Q: The target is the ribosomal silencing factor RsfS from Pediococcus, with this sequence: MNNEEKLELIVKAADSKRAENTVVLNVREISTLADYFIITSADSNRQVGAIADEILEKAKENNLEIRRIEGQRAAEWILIDLGDIVINVFQSDQRKYYNLEKLWSQADAVETTDWITE

The starting binder is a nanobody, numbered sequentially along its chain: QVQLVEYGGGSVQAGGYLRLSCVASGSISSIIEMGWYRQAPGKERELVASITPGGSTNYADSVKGRFTISRDNAKNTVYLQMNSLKPEDTAVYYCAARVLYGLLELYWGQGTQVTVSS

In silico complex, binder last:
Amino acid sequence: MNNEEKLELIVKAADSKRAENTVVLNVREISTLADYFIITSADSNRQVGAIADEILEKAKENNLEIRRIEGQRAAEWILIDLGDIVINVFQSDQRKYYNLEKLWSQADAVETTDWITE
Amino acid sequence: QVQLVEYGGGSVQAGGYLRLSCVASGSISSIIEMGWYRQAPGKERELVASITPGGSTNYADSVKGRFTISRDNAKNTVYLQMNSLKPEDTAVYYCAARVLYGLLELYWGQGTQVTVSS
């Protein structure tokens, strides 16, 4: 799968569990950590866990390598490292606190409107 | 790696004030949070205050209204202004930094002693 196909897969997986405010940032020129960061959120820790579980399930179904998962037990901020794509699933208050979008405000946003229902 | 150096500890009478500073160096672009922890003899290390590059802050209840954390992004320096000091504030104060890949890990300074006499 190319990166666009992976981004679509992940964004749709998150949307299917009603993730809120999903943002995809192209960080290729500003970070050495990945090419893309996906940032999404939910109001409860349980829903954060459900979003992350769906992303992981879809990644496994499509034979994507999962390099690392952090934060899954507390489900306040779950980081899923797929190599070139890093997904951050936040509980809403944690998202506001860390404000990673501000930290990488120079990154180009990837359009996701065709991948999100509503 | 990230290196942290604390300054500004010392002895002061109850009701006094101190200002701590912490200078970060090394691989600082990955830092998503900095803060201060303290450890009194026989007690566990506890969070005092934290700050993000975007300016979000968090405070322990025991210091709210008396301590202020701030950040100078240009100098990679975090400050803790400690006012209305009490003997209970006596502890070793540690600067800490959280990086993107280390959600469960913090980098620590060597610590600076703060002693508040009655």

A: All structures here, and all verdicts on whether binding rises, falls or holds, are computed rather than measured.

Q: Does the binder gain or lose affinity with Thr52→Asn in CDR2?

A: It is predicted to lose a great deal. Thr52 rests against the target's Tyr97 and Tyr98, whereas the asparagine candidate cannot be placed reliably on the target. Threonine's branched, partly nonpolar side chain may suit those rings better than a polar amide does. The starting design remains the current lead.

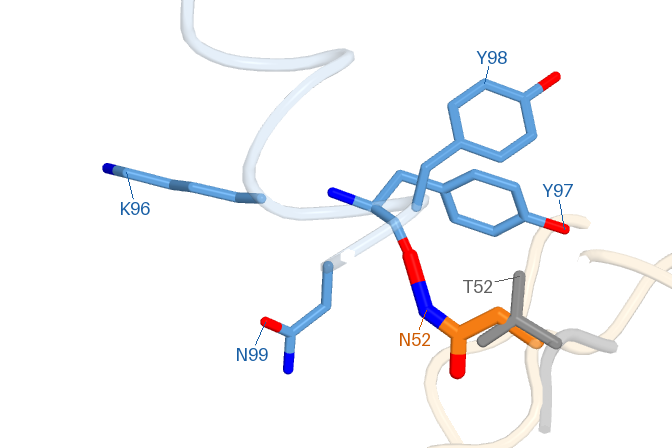
Thr52→Asn near the target's Tyr97 and Tyr98, with the old side chain in gray, the new one in orange and target residues in blue. Here and below, any dashes link polar atoms that lie close in one sampled model; the text follows the consensus of the predictions, so the two can differ.

Q: Is a candidate with Gly102→Lys and Leu103→Ile, both in CDR3, worth synthesizing for tighter binding?

A: Probably not; predicted binding looks unchanged. Lysine only grazes the target's Glu70, as glycine does, so the opposite charges form no salt bridge. Ile103 keeps leucine's backbone hydrogen bond to target Glu70 and its packing against Glu70 and Trp77, and also reaches Leu79. Elsewhere, binder Arg98 gains a hydrogen bond to target Tyr98, while binder Leu100 leaves target Leu33. Neither mutation is kept.

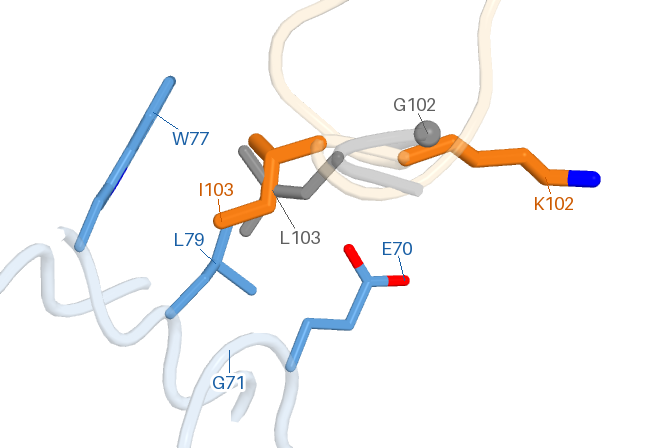
Gly102→Lys and Leu103→Ile, with the target's Glu70, Gly71, Trp77 and Leu79.

Q: Give me a call on Thr57→Met in CDR2: keep, cut or indifferent?

A: Indifferent; modelled binding is flat, so Thr57 stays. Either side chain merely brushes the target's Tyr97, which suggests that a longer hydrophobic group has little to grip here. Some CDR3 contacts shift, with no net benefit.

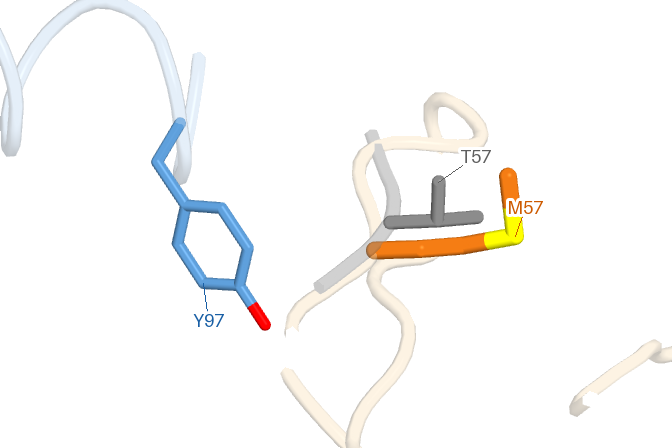
Thr57→Met beside the target's Tyr97.

Q: Weaker or stronger: the binder with Leu100→Tyr in CDR3?

A: Stronger, by prediction, and it becomes the current lead. The leucine sits against the target's Leu33, Phe37, Leu79 and Trp104. Tyrosine gives up Leu33 but keeps the rest, extends to the target's Trp77, Asn88 and Leu100, and hydrogen-bonds to Asn88. Its ring probably fills this largely hydrophobic patch more fully while its hydroxyl finds a polar partner. The gain comes even though binder Tyr101 loses its hydrogen bond to the backbone of target Leu33.

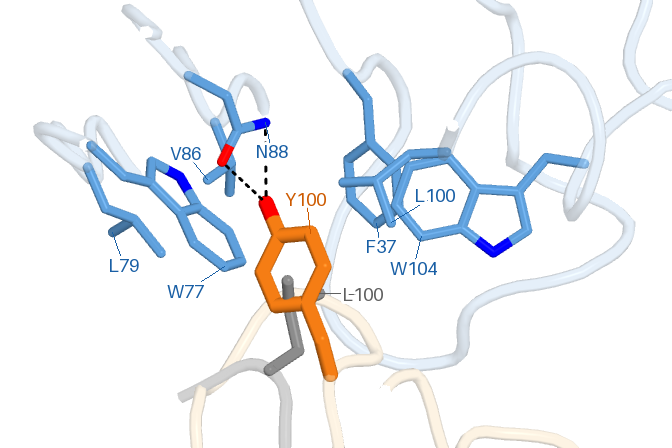
Binder Leu100→Tyr among the target's Phe37, Trp77, Leu79, Asn88, Leu100 and Trp104.

Q: Does Ile32→Val in CDR1 gain or lose affinity compared with the current lead?

A: It gains predicted affinity, and Val32 is carried forward. Isoleucine touches the target's Trp77, Tyr98 and Leu100. Valine, a carbon smaller, holds on to the aromatic residues but not Leu100, and binder Tyr101 picks up target Val86. A smaller side chain might let neighboring loops settle more comfortably, but the contacts alone do not explain the gain.

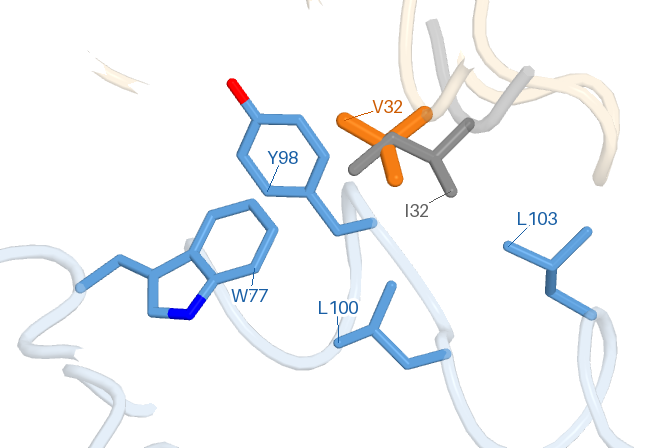
Ile32→Val, with the target's Trp77, Tyr98, Leu100 and Leu103.

Q: If I want tighter binding, is Tyr101→Trp in CDR3 worth making?

A: No, it is expected to bind worse, so Tyr101 stays. The tyrosine lies across the target's Leu33, Arg68, Leu79, Asp81 and Val86. Tryptophan retains only Leu33, and binder Tyr100 loses the contact it makes with that residue in the current lead. The bulkier double ring probably does not fit where the single ring does.

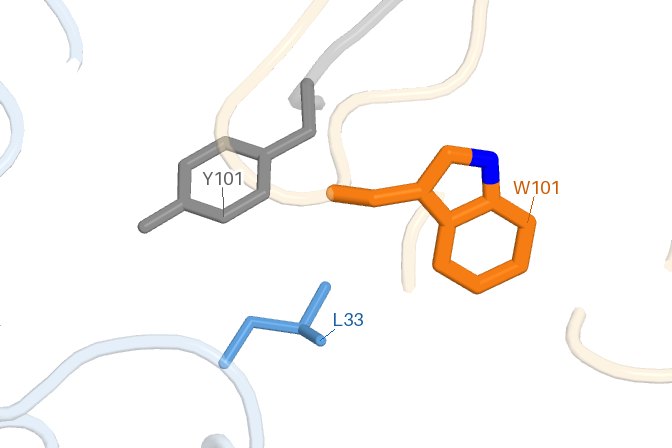
Tyr101→Trp beside the target's Leu33, with the previous binder laid onto the new pose.

Q: Keep, cut or indifferent: Gly102→Tyr together with Leu103→Phe?

A: Keep; computed binding improves, and this candidate becomes the current lead. Where glycine hardly meets target Glu70, Tyr102 leans on target Arg68. Phe103 retains leucine's contacts with target Trp77 and Leu79, and trades a backbone hydrogen bond to Glu70 for packing against it. Binder Leu104 now meets target Glu70 and Gly71, and binder Tyr100 meets target Leu100. Against that, binder Glu33 loses its hydrogen bond to target Tyr98, and binder Tyr101 leaves target Val86. Broader packing may explain the gain, but this candidate alone cannot say which mutation is responsible.

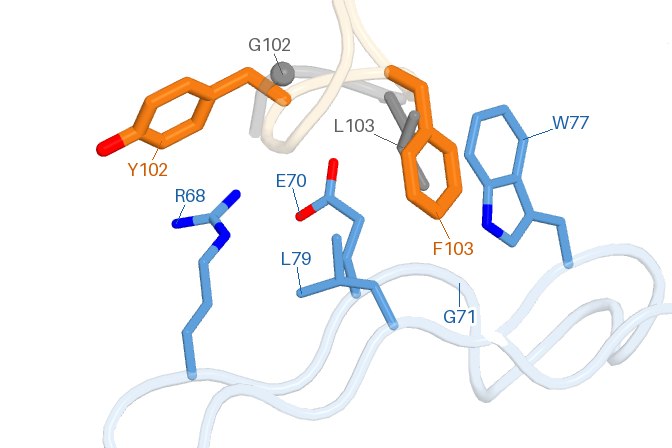
Gly102→Tyr and Leu103→Phe, with the target's Arg68, Glu70, Gly71, Trp77 and Leu79.

Q: Is the binder weaker or stronger with the reversal Tyr102→Gly?

A: Neither, according to the prediction. The ring's contact with target Arg68 disappears, glycine makes a backbone hydrogen bond to target Glu70, and binder Tyr100 adds target Val86. Since Phe103 is still present, it is the likelier source of the previous gain. The current lead keeps Tyr102.

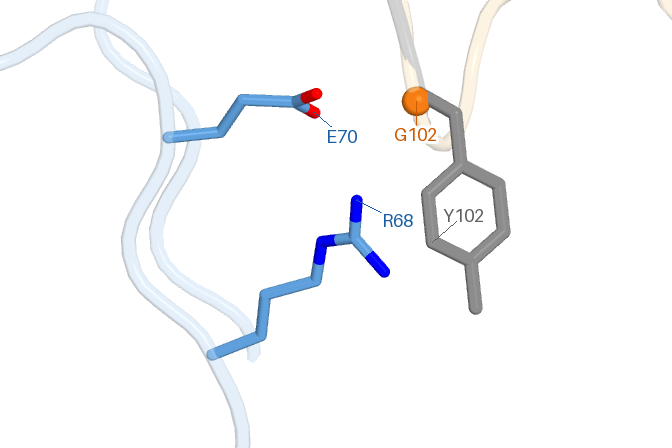
Tyr102→Gly near the target's Arg68 and Glu70.

Q: Does Arg98→Leu in CDR3 gain or lose affinity?

A: It loses heavily in the model, so Arg98 stays. Arginine both presses against the target's Tyr98 and hydrogen-bonds to it, while leucine can only pack. Binder Val32 also loses target Tyr98, binder Thr52 loses its hydrogen bond to the backbone of target Tyr97, and binder Tyr100 loses target Leu33. New contacts, including a hydrogen bond from binder Glu33 to target Tyr98, do not compensate. Arginine's long, polar side chain may help organize this part of the interface.

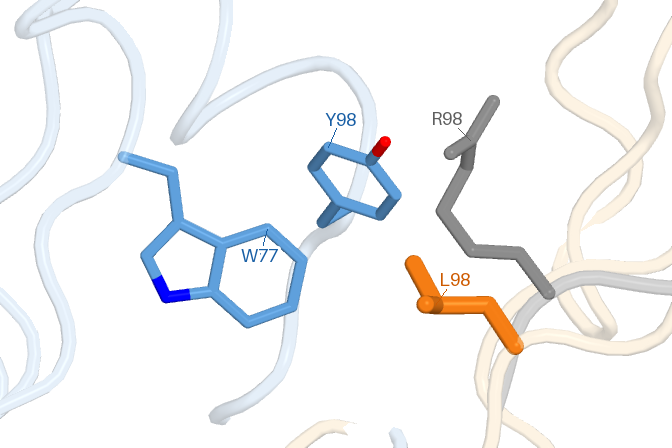
Binder Arg98→Leu, with the target's Trp77 and Tyr98.

Q: Would Tyr101→Phe be worth synthesizing to tighten binding?

A: Probably not; expected binding is about the same, and the mutation is not adopted. Removing the hydroxyl costs a hydrogen bond to target Asp81. The ring still contacts the target's Leu33, Arg68, Leu79 and Asp81, and the residue adds Val86 and a backbone hydrogen bond to Arg68. This suggests that the ring matters more than its hydroxyl.

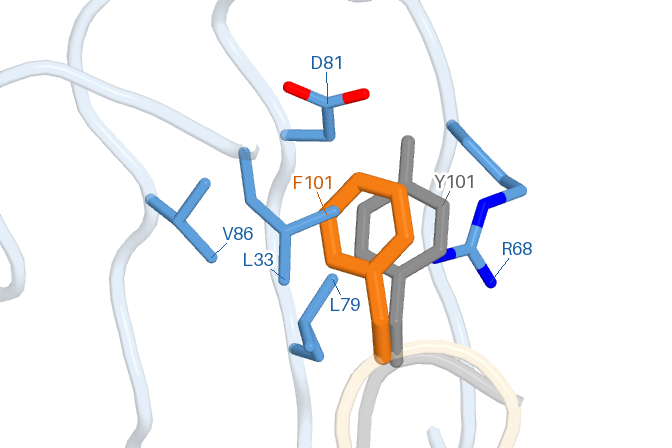
Tyr101→Phe among the target's Leu33, Arg68, Leu79, Asp81 and Val86.

Q: What is your call on Tyr100→Lys combined with Tyr102→Lys?

A: Cut; predicted binding worsens sharply. In the current lead, Tyr100 fills the patch around target Phe37, Trp77 and Trp104 and bonds to Asn88, while Tyr102 rests on target Arg68. With the lysines, no trustworthy bound arrangement emerges. Burying a charge in that hydrophobic patch is a plausible cause, though the effects of the two mutations are not separated here.

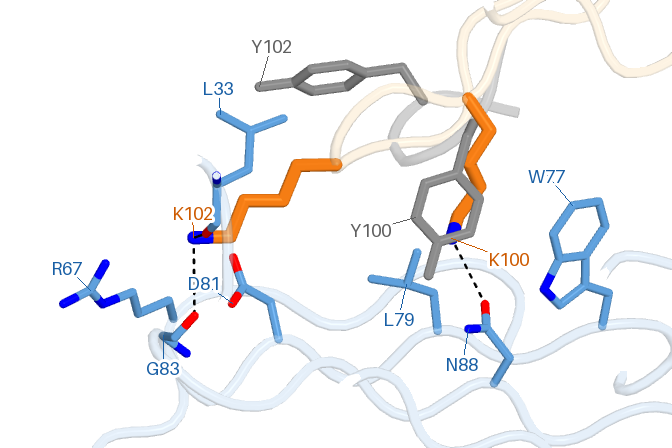
Tyr100→Lys and Tyr102→Lys, with target residues including Leu33, Trp77, Leu79, Asp81 and Asn88.

Q: Weaker or stronger with Tyr102→Asp?

A: Neither; computed binding holds steady, and Tyr102 stays. Aspartate replaces the ring's packing on target Arg68 with a salt bridge, but it also sits near the negatively charged target Glu70. Attraction and repulsion may cancel, or the position may simply contribute little, as the glycine candidate suggests.

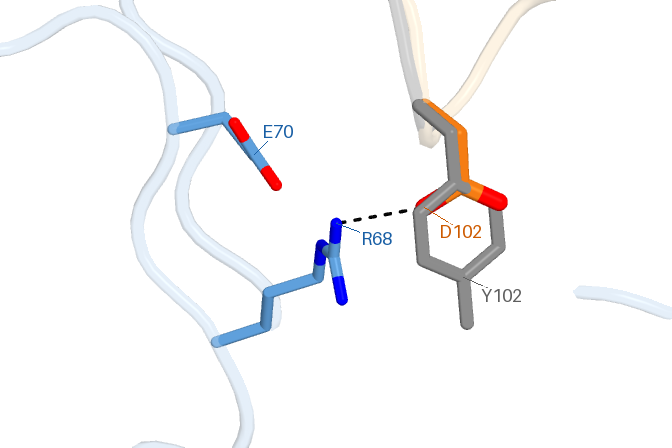
Tyr102→Asp near the target's Arg68 and Glu70.

Q: Does the binder gain or lose affinity with Thr57→Phe?

A: Neither; predicted affinity is conserved, and the current lead stands. Like threonine and methionine, phenylalanine only skims the target's Tyr97. The position appears too peripheral for extra hydrophobic bulk to help.

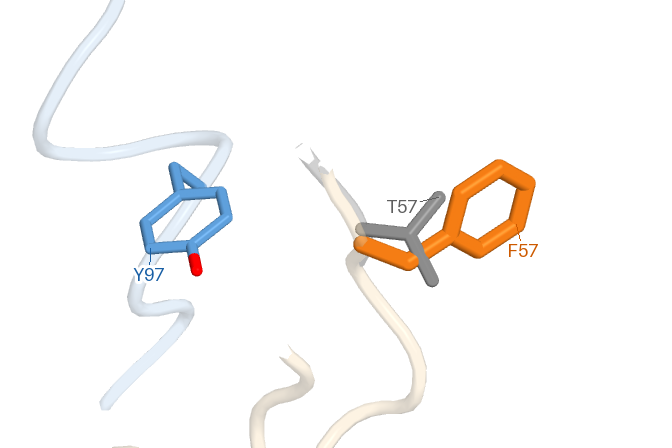
Thr57→Phe beside the target's Tyr97.

Q: Is Tyr101→Gly worth making for a tighter binder?

A: No, it is predicted to bind far worse and is dropped. The tyrosine's packing against the target's Leu33, Arg68, Leu79 and Asp81, and its hydrogen bond to Asp81, dwindle to a faint touch on Leu33. Neighbors rearrange too: binder Arg98 loses its hydrogen bond to target Tyr98, and binder Phe103 exchanges target Trp77 for Arg68. Glycine probably both leaves a gap and loosens the loop. With tryptophan also worse and phenylalanine tolerated, a single aromatic ring looks like the best fit.

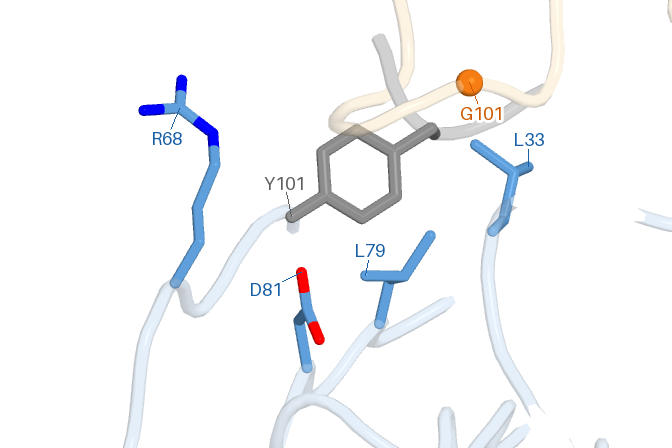
Tyr101→Gly, with the target's Leu33, Arg68, Leu79 and Asp81.

Q: Keep, cut or indifferent: Ser50→Gly in CDR2 with Tyr100→Phe in CDR3?

A: Cut; modelled binding falls steeply. Each mutation removes a hydroxyl, so Ser50's hydrogen bond to target Tyr97 goes, as does Tyr100's to target Asn88, although phenylalanine still occupies the hydrophobic patch. The hydrogen bonds from binder Thr52 to the target's Tyr97 backbone and from binder Tyr101 to target Asp81 also vanish. Lost polar anchoring is a reasonable explanation, but neither mutation can be blamed alone.

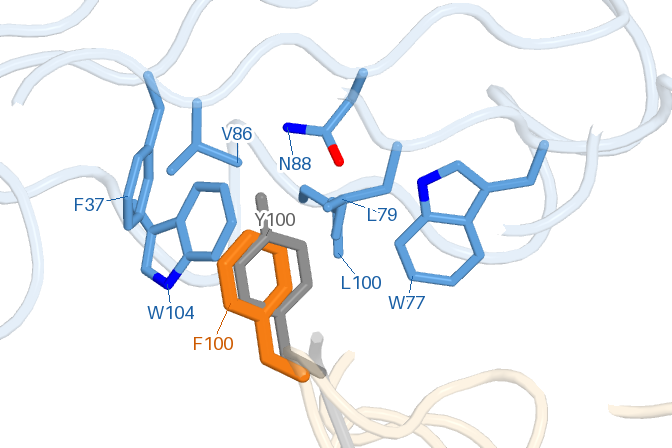
Binder Tyr100→Phe among the target's Phe37, Trp77, Leu79, Val86, Asn88, Leu100 and Trp104.

Q: Is the binder weaker or stronger with Asn58→Met in CDR2?

A: Neither, by prediction, so Asn58 stays. Methionine settles against the target's Tyr97, which asparagine scarcely reaches. That ring is already engaged by the binder's Glu33, Ser50, Thr52 and Ser56, so further contact may have little to add.

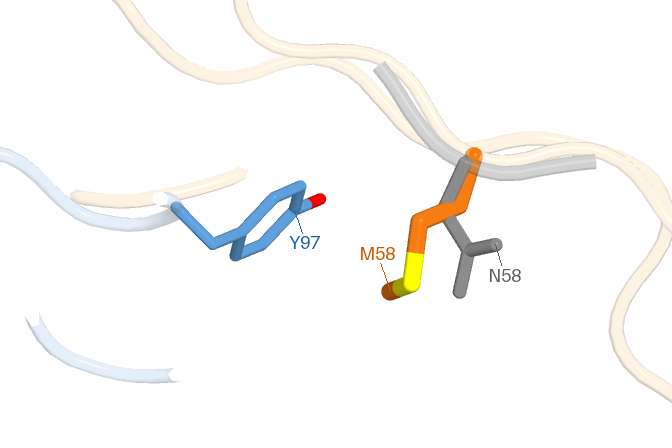
Asn58→Met beside the target's Tyr97.

Q: Which design is best overall?

A: The one carrying Ile32→Val, Leu100→Tyr, Gly102→Tyr and Leu103→Phe. It is predicted to bind far better than the starting nanobody, and its interface is modelled with confidence.

Its sequence is: QVQLVEYGGGSVQAGGYLRLSCVASGSISSIVEMGWYRQAPGKERELVASITPGGSTNYADSVKGRFTISRDNAKNTVYLQMNSLKPEDTAVYYCAARVYYYFLELYWGQGTQVTVSS

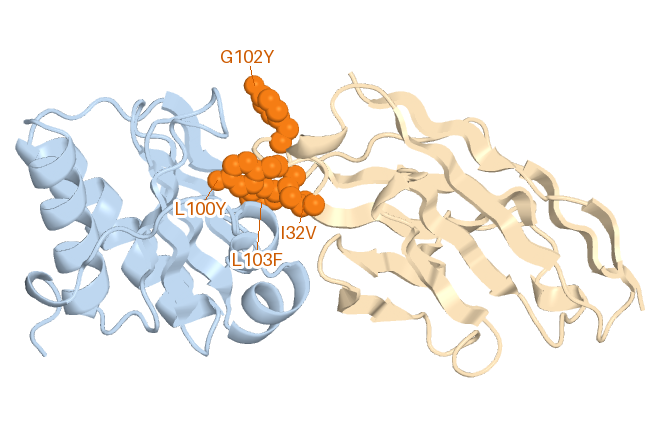
The whole final complex, with the target in pale blue, the binder in pale orange and the side chains that differ from the start as orange spheres.

Q: What does this target want from a binder?

A: The predictions favor aromatic CDR3 residues over the target's hydrophobic strands. Binder position 100 suits a tyrosine, which packs among target Phe37, Trp77, Leu79 and Trp104 and hydrogen-bonds to Asn88. Position 101 suits a single ring, either tyrosine or phenylalanine, and position 103 appears to prefer phenylalanine against target Glu70, Trp77 and Leu79.

Around the target's helical Tyr97 and Tyr98, they favor a compact valine at binder position 32 and a hydrogen-bonding network from the binder's Glu33, Ser50, Thr52, Ser56 and Arg98. Within that network, single mutations support the importance of Thr52 and Arg98. Binder positions 57, 58 and 102 accept quite different side chains with little predicted effect.

The predictions argue against asparagine at binder position 52, leucine at 98, and glycine or tryptophan at 101. They also disfavor lysines at 100 and 102 together, and removing the hydroxyls at 50 and 100 together.